Engineer: The target is UPF0235 protein GW756_03580, a bacterial protein, and the binder is a nanobody. Here are the two chains at the start.
Target sequence: MEFLASLKAQLKSKKDLKLKVKVTPSAPRSEIFDQLADGTLKVRLQAPPENGKANKALLKLLQKEFNAEAEIISGETSSKKQIRLDSREEP
Starting nanobody sequence: QVQLQESGGGLVQAGGSLRLSCAASGSTISNYVTGWYRQAPGKEREFVAGIARSGDTYYADSVKGRFTISRDNAKNTVYLQMNSLKPEDTAVYYCAVREAKTPYGIPLRARHYNYWGQGTQVTVSS

Analyst: Number both sequentially along the chains as shown, so antibody numbering schemes don't apply. Everything here is computed: the complexes are model-generated, and the binding effects are predictions scored from those interfaces, not measurements.

Engineer: What does the site on the target look like?

Analyst: It combines a helix, which offers Asn55 and Leu59, with neighbouring strands. One strand runs through Glu69, Ala70, Glu71, Ile72 and Ile73, with Glu76 in the loop beyond it; another carries Arg84 and Asp86. Lys15, Asp16 and Glu90 lie at the edge. So there is a greasy patch surrounded by a lot of negative charge. The starting nanobody covers it mostly with CDR3, its long third loop. Tyr104 and Ile106 sit near the middle of that loop, with Arg98 on one side and Arg109, Arg111 and His112 on the other.

Engineer: Round one is a single mutation in CDR3, Arg109 to Lys. The binder's Arg109 forms salt bridges with target Asp16, Asp86 and Glu90, packs against Lys15 and Asp86, and makes a hydrogen bond from its backbone to Asp86. Does the mutation likely improve, impair or maintain binding?

Analyst: It likely impairs it, by a large predicted margin. The model finds no placement it trusts for the mutant, so there are no new contacts to read. Lys keeps the positive charge but has a single charged amine where Arg has a broad guanidinium group, so charge alone seems not to be enough in this setting.

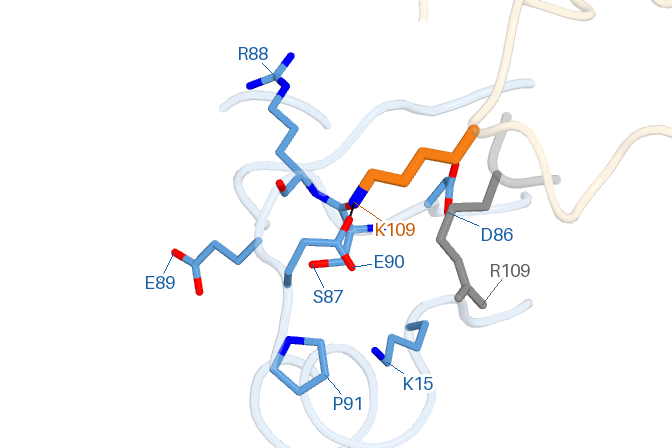
Binder Arg109 to Lys, with the old side chain in gray, the new one in orange and target residues including Lys15, Asp86 and Glu90 in blue. In every panel, a dashed line is a polar contact in that particular model; only those that persist from model to model count as bonds in the text.

Engineer: Round two starts from the same design and has two mutations: Ile106 to Tyr and Arg109 to Ser. Ile106 packs on target Glu69, Ala70 and Glu71 and pairs through its backbone with Glu71. Arg109 has the acidic contacts we just covered. Is predicted binding better after the pair, or not?

Analyst: Not. It's predicted to be far worse, again without a dependable pose. Ser is short and uncharged, so it cannot replace Arg109's salt bridges, while Tyr is much bulkier than Ile. Either could be responsible; the pair doesn't separate them.

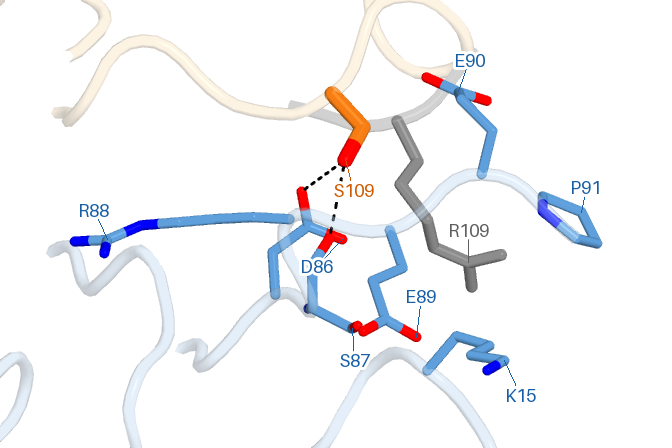
Binder Arg109 to Ser, near target Lys15, Asp86 and Glu90.

Engineer: Round three pairs Lys101 to Pro with His112 to Tyr. Lys101 only grazes target Ile73. His112 hydrogen-bonds to Asp16 and Asp86 and packs on Arg84. Is this a worse binder after the two mutations than the running best is?

Analyst: Yes, it's predicted to bind far worse, and the starting design stays the running best. The mutant's position is too uncertain to interpret. Pro stiffens the loop and Tyr is larger than His, so either change might disturb the fit, but the blame can't be divided.

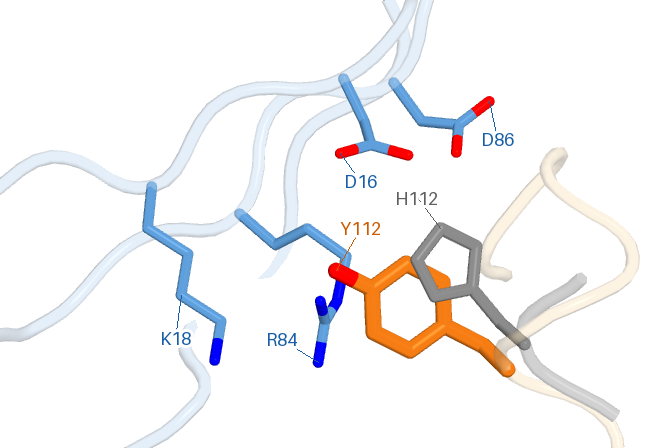
Binder His112 to Tyr, laid onto the earlier design's pose, near target Asp16, Arg84 and Asp86.

Engineer: Round four has Arg98 to Gln and Arg109 to Ile. Arg98 forms a salt bridge with target Glu71, and Arg109 is still the residue bridging Asp16, Asp86 and Glu90. Improve, impair or maintain?

Analyst: Likely impair, with a large predicted loss and no reliable interface to inspect. Both mutations remove a positive charge facing acidic residues, which plausibly hurts. Which removal matters more stays open.

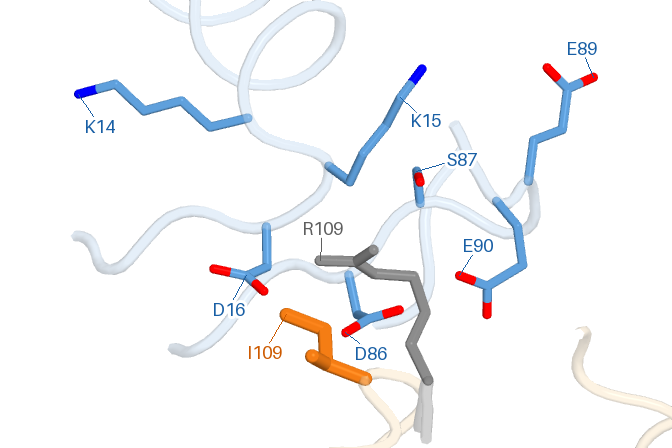
Binder Arg109 to Ile, laid onto the earlier design's pose, near target Lys15, Asp16, Asp86 and Glu90.

Engineer: Round five is Arg111 to Pro alone. Arg111, late in CDR3, makes a salt bridge with target Asp16. Is predicted binding better with Pro, or not?

Analyst: Not better; far worse by prediction. The model can't place this mutant confidently either. Pro has no charge to offer Asp16 and also restricts the backbone, so the loss could come from the missing salt bridge, a disturbed loop, or both.

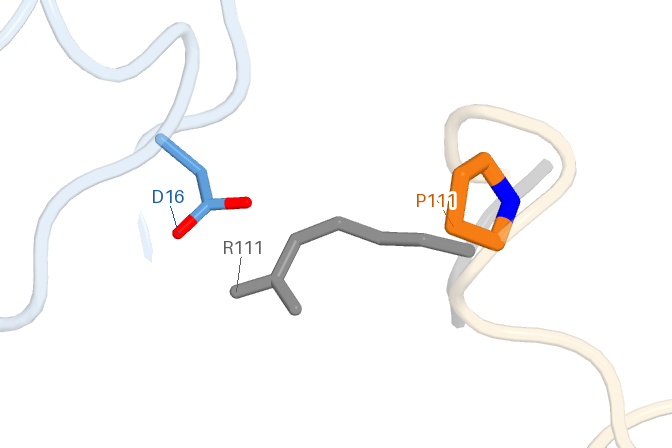
Binder Arg111 to Pro, near target Asp16.

Engineer: Round six is Ile106 to Val, by itself. Ile106 still packs on Glu69, Ala70 and Glu71, with its backbone bonded to Glu71. Is the Val version a worse binder than the running best?

Analyst: Yes, it's predicted to bind much worse, and the pose is lost. Val is also greasy and branched, just one carbon shorter. The likely reading is that this spot needs the full size of Ile, though so large a drop from so small a change is more than the contacts explain.

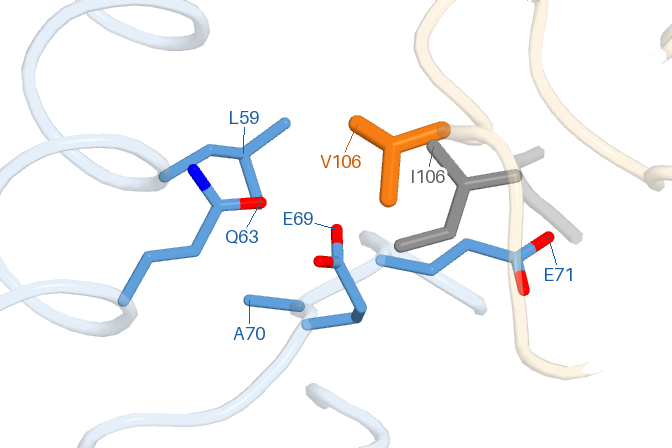
Binder Ile106 to Val, near target Leu59, Gln63, Glu69, Ala70 and Glu71.

Engineer: Round seven combines Lys101 to Arg with Leu108 to Asp. Lys101 has its slight contact with Ile73, and Leu108 packs on target Arg84 and Asp86. What is the likely effect on binding?

Analyst: It likely impairs binding, again by a wide predicted margin, with no trustworthy contacts for the mutant. Leu108 to Asp swaps a greasy side chain for a negative one close to Asp86, and like charges repel. That makes it the more suspicious of the two, but Lys101 to Arg isn't cleared.

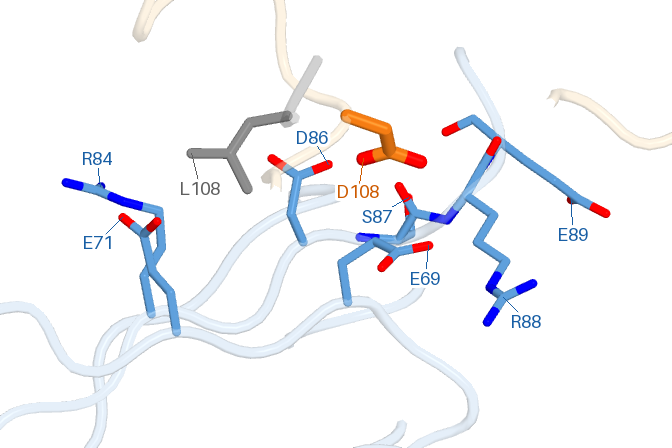
Binder Leu108 to Asp, laid onto the earlier design's pose, near target Glu71, Arg84 and Asp86.

Engineer: Round eight has Pro103 to Trp and Ile106 to Leu. Pro103 packs on target Glu76, and Ile106 has the strand contacts already described. Is predicted binding better after both, or not?

Analyst: Not. It's far worse by prediction, and the modelled complex is not dependable. Trp adds a great deal of bulk beside Glu76 and brings no charge to pair with it. Leu matches Ile in size but branches differently. The two effects can't be told apart here.

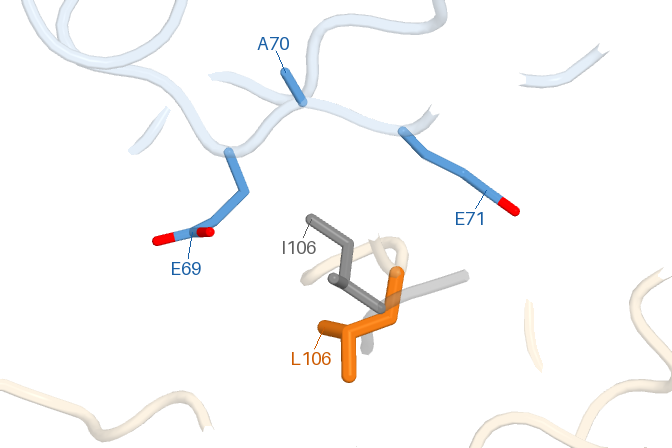
Binder Ile106 to Leu, near target Glu69, Ala70 and Glu71.

Engineer: Round nine has Pro103 to Arg and Arg109 to Leu, still on the starting design. Pro103 touches only Glu76. Arg109 has salt bridges to Asp16, Asp86 and Glu90, packing on Lys15 and Asp86, and the backbone bond to Asp86. Is the result a worse binder than the running best?

Analyst: No, it's predicted to bind better, so both mutations are carried forward. Arg103 keeps the packing on Glu76 and adds a salt bridge and a backbone hydrogen bond to it. Leu109 gives up the salt bridges but packs on Lys15, Asp16 and Asp86 and keeps its backbone bond. Elsewhere, binder Asp56 in CDR2 now bridges target Lys56. Tyr104 gains contact with Lys56 and backbone pairing with Ile72, but loses its hydrogen bond to Asn55 and its packing on Leu59. Ile106 loses Glu69. A positive side chain facing Glu76 is a sensible gain, but the pair shares the credit.

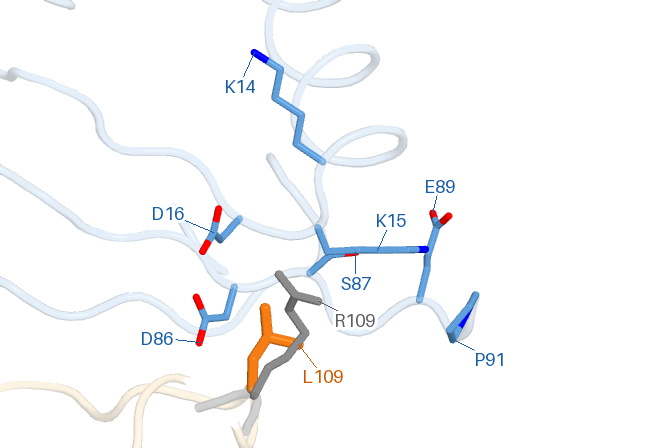
Binder Arg109 to Leu, near target Lys15, Asp16 and Asp86.

Engineer: Round ten, on that new running best, is Tyr104 to Val. Tyr104 packs on target Gly52, Asn55, Lys56, Ile72 and Glu76, and pairs backbone to backbone with Ile72. Improve, impair or maintain?

Analyst: Likely impair, by a large predicted margin. This time the contacts are readable. Val104 keeps the backbone pairing but packs only on Asn55 and Leu59, and neighbouring Thr102 loses Ile73. Val is much smaller than Tyr and has no ring, so the likely cause is lost coverage of the helix and strand.

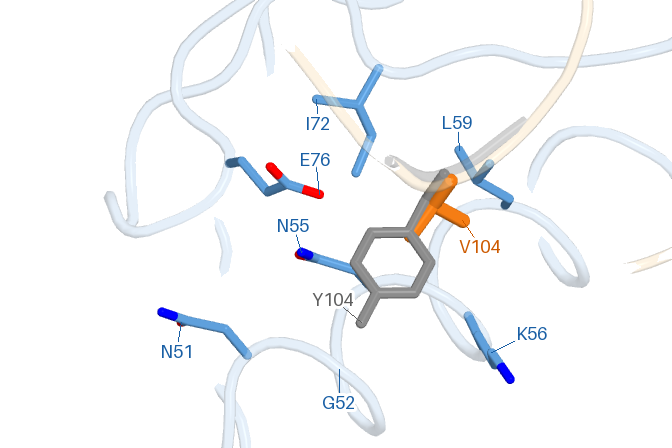
Binder Tyr104 to Val, near target Gly52, Asn55, Lys56, Leu59, Ile72 and Glu76.

Engineer: Round eleven has Asp56 to Pro in CDR2 and Ala100 to Pro in CDR3. Asp56 makes the salt bridge with target Lys56, while Ala100 merely brushes Glu71. Is predicted binding better, or not?

Analyst: Not; it's predicted to be far worse, and the mutant has no settled pose. Pro at 56 removes the negative charge facing Lys56, and each Pro stiffens its loop. Any of these could matter, and the pair doesn't say which.

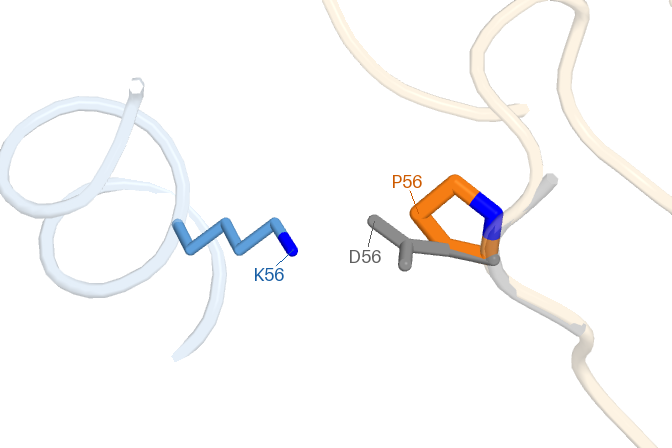
Binder Asp56 to Pro, laid onto the earlier design's pose, near target Lys56.

Engineer: Round twelve is Thr102 to Ile. Thr102's side chain hydrogen-bonds to the backbone of target Ile72, and it packs on Ile72, Ile73 and Glu76. Is the Ile version a worse binder than the running best?

Analyst: Yes, it's predicted to bind far worse. Ile102 still packs on Ile72 and Glu76 but loses Ile73 and the hydrogen bond; His112 also loses its contact with Asp16. Ile's side chain cannot hydrogen-bond, so the missing polar contact is a likely part of the cost.

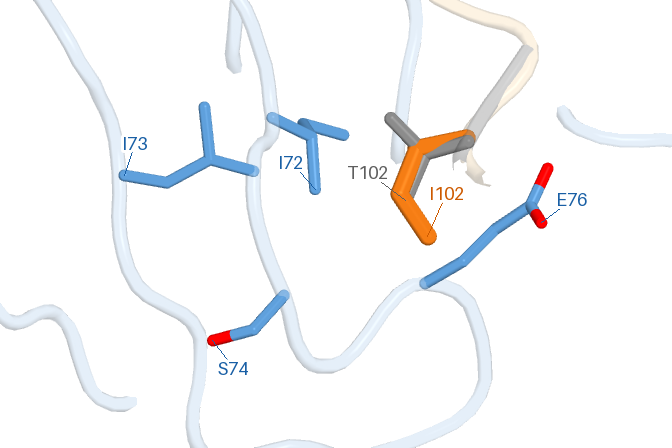
Binder Thr102 to Ile, near target Ile72, Ile73 and Glu76.

Engineer: Round thirteen has Tyr104 to Lys and His112 to Tyr. Tyr104 has its broad packing and the backbone pairing with Ile72. His112 hydrogen-bonds to Asp16 and Asp86 and packs on Asp16 and Arg84. What is the likely effect?

Analyst: It likely impairs binding, and the predicted drop is large, with no firm pose. Lys has no aromatic ring and puts a positive charge near target Lys56, which is a poor match. His112 to Tyr may contribute too; it is again part of a pair.

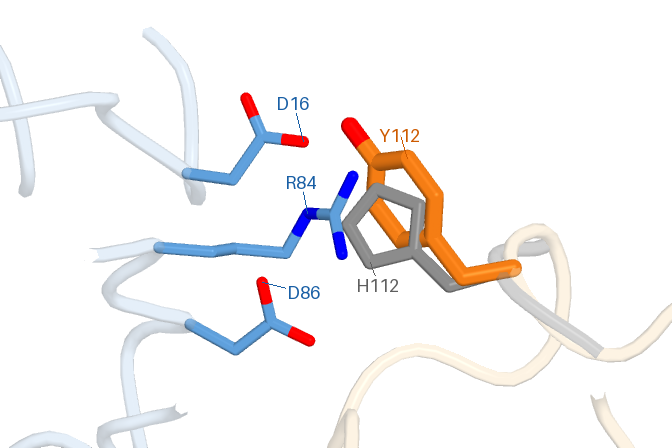
Binder His112 to Tyr, laid onto the earlier design's pose, near target Asp16, Arg84 and Asp86.

Engineer: Round fourteen is Leu109 to Arg, which restores the original residue while Arg103 stays. Leu109 packs on Lys15, Asp16 and Asp86, with a backbone bond to Asp86. Is predicted binding better, or not?

Analyst: Not. It's far worse by prediction. Arg109's side chain hydrogen-bonds to the backbone of target Ser87 and Glu89, but Leu109's packing and backbone bond disappear, and His112 loses its hydrogen bond to Asp86 and its contact with Asp16. The new bonds seem not to repay those losses. This isolates position 109: with Arg103 present, the predictions favor Leu over Arg.

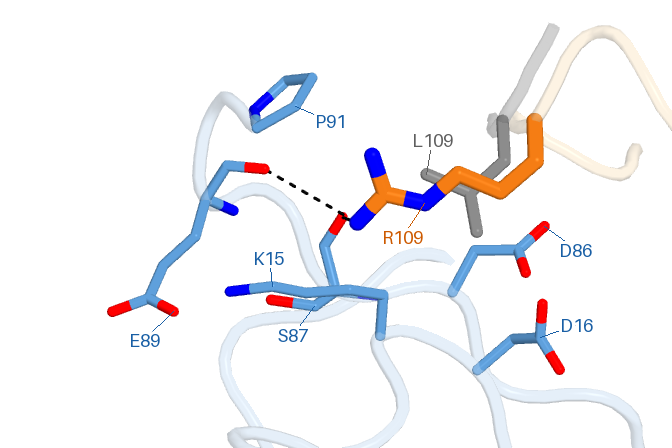
Binder Leu109 to Arg, near target Lys15, Asp16, Asp86, Ser87 and Glu89.

Engineer: Round fifteen is Asp56 to Gln alone. Asp56 holds the salt bridge with target Lys56. Is the Gln version a worse binder than the running best?

Analyst: Yes, it's predicted to bind far worse, and the model no longer places it with confidence. Gln is polar but neutral, so it can't form a salt bridge with Lys56. That points to the negative charge as the useful feature.

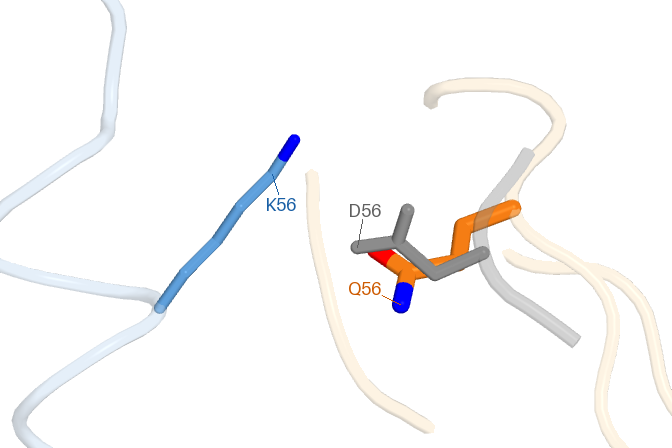
Binder Asp56 to Gln, near target Lys56.

Engineer: Round sixteen has Asp56 to His and Ile106 to Leu. Asp56 still bridges Lys56, and in this running best Ile106 has only light contact with Glu69, Ala70 and Glu71. Improve, impair or maintain?

Analyst: Likely impair, with a large predicted loss and no usable pose. His lacks the negative charge that suits Lys56, which fits the Gln result. Leu106 may add to the damage, but this pair can't show how much.

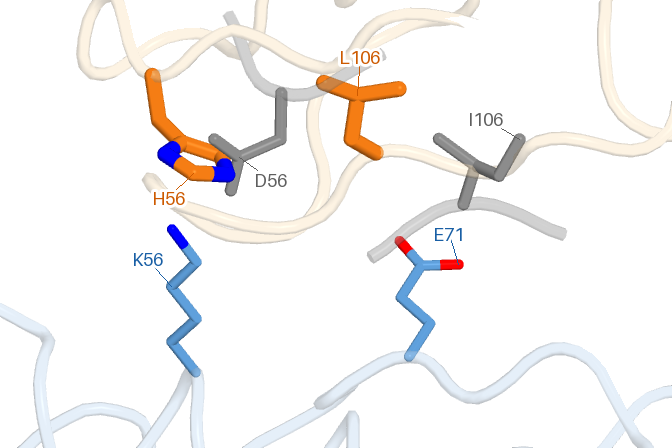
Binder Ile106 to Leu and Asp56 to His, near target Lys56 and Glu71.

Engineer: Round seventeen is Pro107 to Phe, in the middle of CDR3. Pro107 barely reaches target Glu71 and Asp86. Is predicted binding better after it, or not?

Analyst: Better, yes, by prediction, and Phe107 is carried forward. It packs on Glu71 while the whole pose shifts. Arg98 moves its salt bridge from Glu71 to Glu69. Asp56 now packs on Lys56 without the salt bridge, Thr102 loses Ile72, and the binder's Lys64 comes near target Lys60, an unfavorable pairing of like charges. Phe offers a larger surface than Pro, which may help the loop settle, but these mixed contacts don't fully explain the gain.

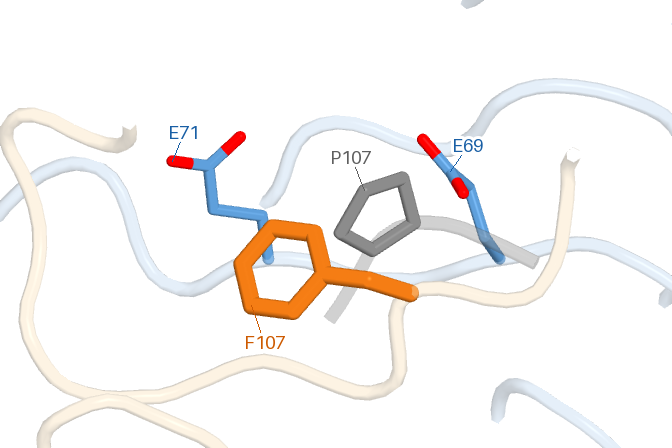
Binder Pro107 to Phe, with the old binder laid onto the new pose, near target Glu69 and Glu71.

Engineer: Round eighteen is Ile106 to Leu alone, on the Phe107 design. In the shifted pose, Ile106 packs on target Leu59, Lys60 and Gln63 and pairs backbone to backbone with Ala70. Is the Leu version a worse binder than the running best?

Analyst: Yes, it's predicted to bind far worse, without a confident placement. Leu is as large and greasy as Ile, so the difference is probably shape: Ile branches closer to the backbone. Here Leu is tested without a partner mutation.

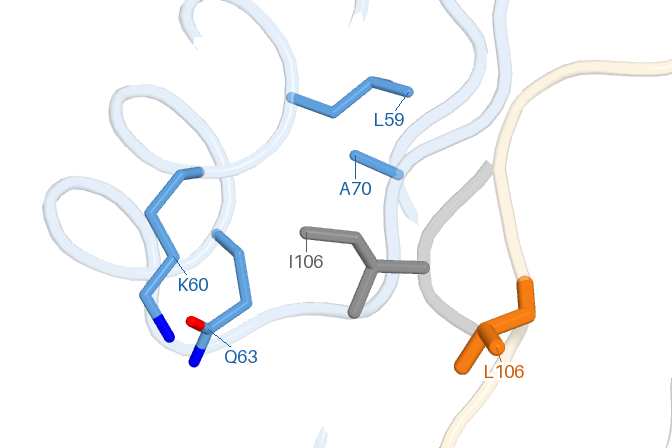
Binder Ile106 to Leu, laid onto the earlier design's pose, near target Leu59, Lys60, Gln63 and Ala70.

Engineer: Round nineteen has Tyr104 to Arg and Leu108 to Thr. Tyr104 packs on Gly52, Asn55, Ile72 and Glu76 and pairs with Ile72's backbone. Leu108 packs on Gln63, Glu69 and Arg88, with a backbone bond to Glu69. What is the likely effect?

Analyst: It likely impairs binding, by a large predicted margin, and the pose is unreliable. Arg lacks Tyr's aromatic ring, and Thr is smaller and more polar than Leu. Both changes plausibly weaken packing, but their shares are unknown.

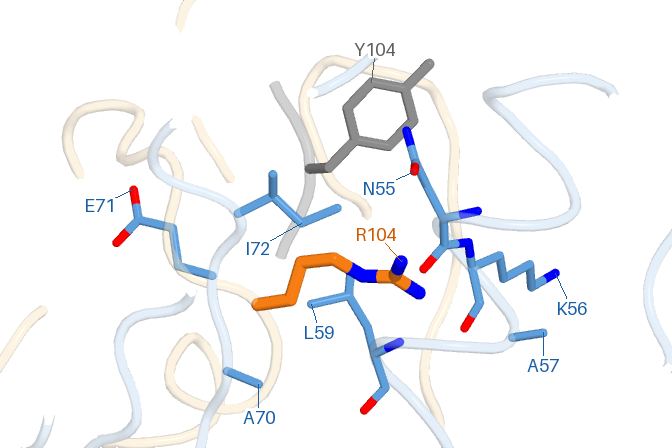
Binder Tyr104 to Arg, laid onto the earlier design's pose, near target Asn55, Lys56, Leu59 and Ile72.

Engineer: Which design finishes as the overall best?

Analyst: The one carrying Arg103, Phe107 and Leu109. It's predicted to bind far better than the starting nanobody, with a confident modelled interface.
Final nanobody sequence: QVQLQESGGGLVQAGGSLRLSCAASGSTISNYVTGWYRQAPGKEREFVAGIARSGDTYYADSVKGRFTISRDNAKNTVYLQMNSLKPEDTAVYYCAVREAKTRYGIFLLARHYNYWGQGTQVTVSS

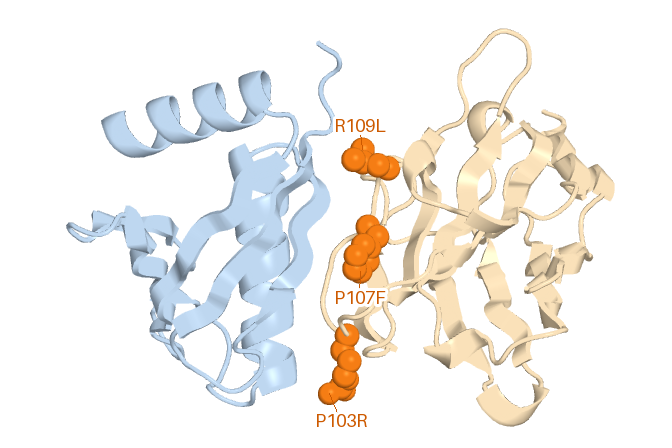
The whole final complex, with the target in pale blue, the binder in pale orange and the side chains that differ from the start as orange spheres.

Engineer: So what does this target want from a binder?

Analyst: The predictions favor a CDR3 that lays greasy and aromatic side chains across the helix and strands, with charges matched around them. At 104, keep Tyr: it covers Gly52, Asn55, Ile72 and Glu76, and Val alone is predicted to be far worse. At 106, keep Ile, since both Val and Leu fail as single mutations. At 102, Thr suits better than Ile; in the final pose it hydrogen-bonds to Glu71.

Engineer: And the charged positions?

Analyst: Arg103 faces Glu76, Arg98 faces Glu69 and Arg111 faces Asp86, so positive side chains fit there. Pro at 111 fails alone, while the evidence at 98 and 103 comes only from paired mutations. At 56, keep Asp near target Lys56: Gln alone is predicted to be far worse, even though the final pose shows packing rather than a salt bridge.

Engineer: What about the rest of the loop?

Analyst: Phe107 is favored over Pro on its own evidence. Leu109 is favored over Arg once Arg103 is present; Lys at 109 fails in the starting design. Leu108 and His112 look worth keeping, but their replacements always came with another mutation, so that advice is tentative, and Lys101 stays unresolved for the same reason. Above all, avoid trimming the central greasy contacts, removing matched charges, or assuming that a similar side chain will fit equally well.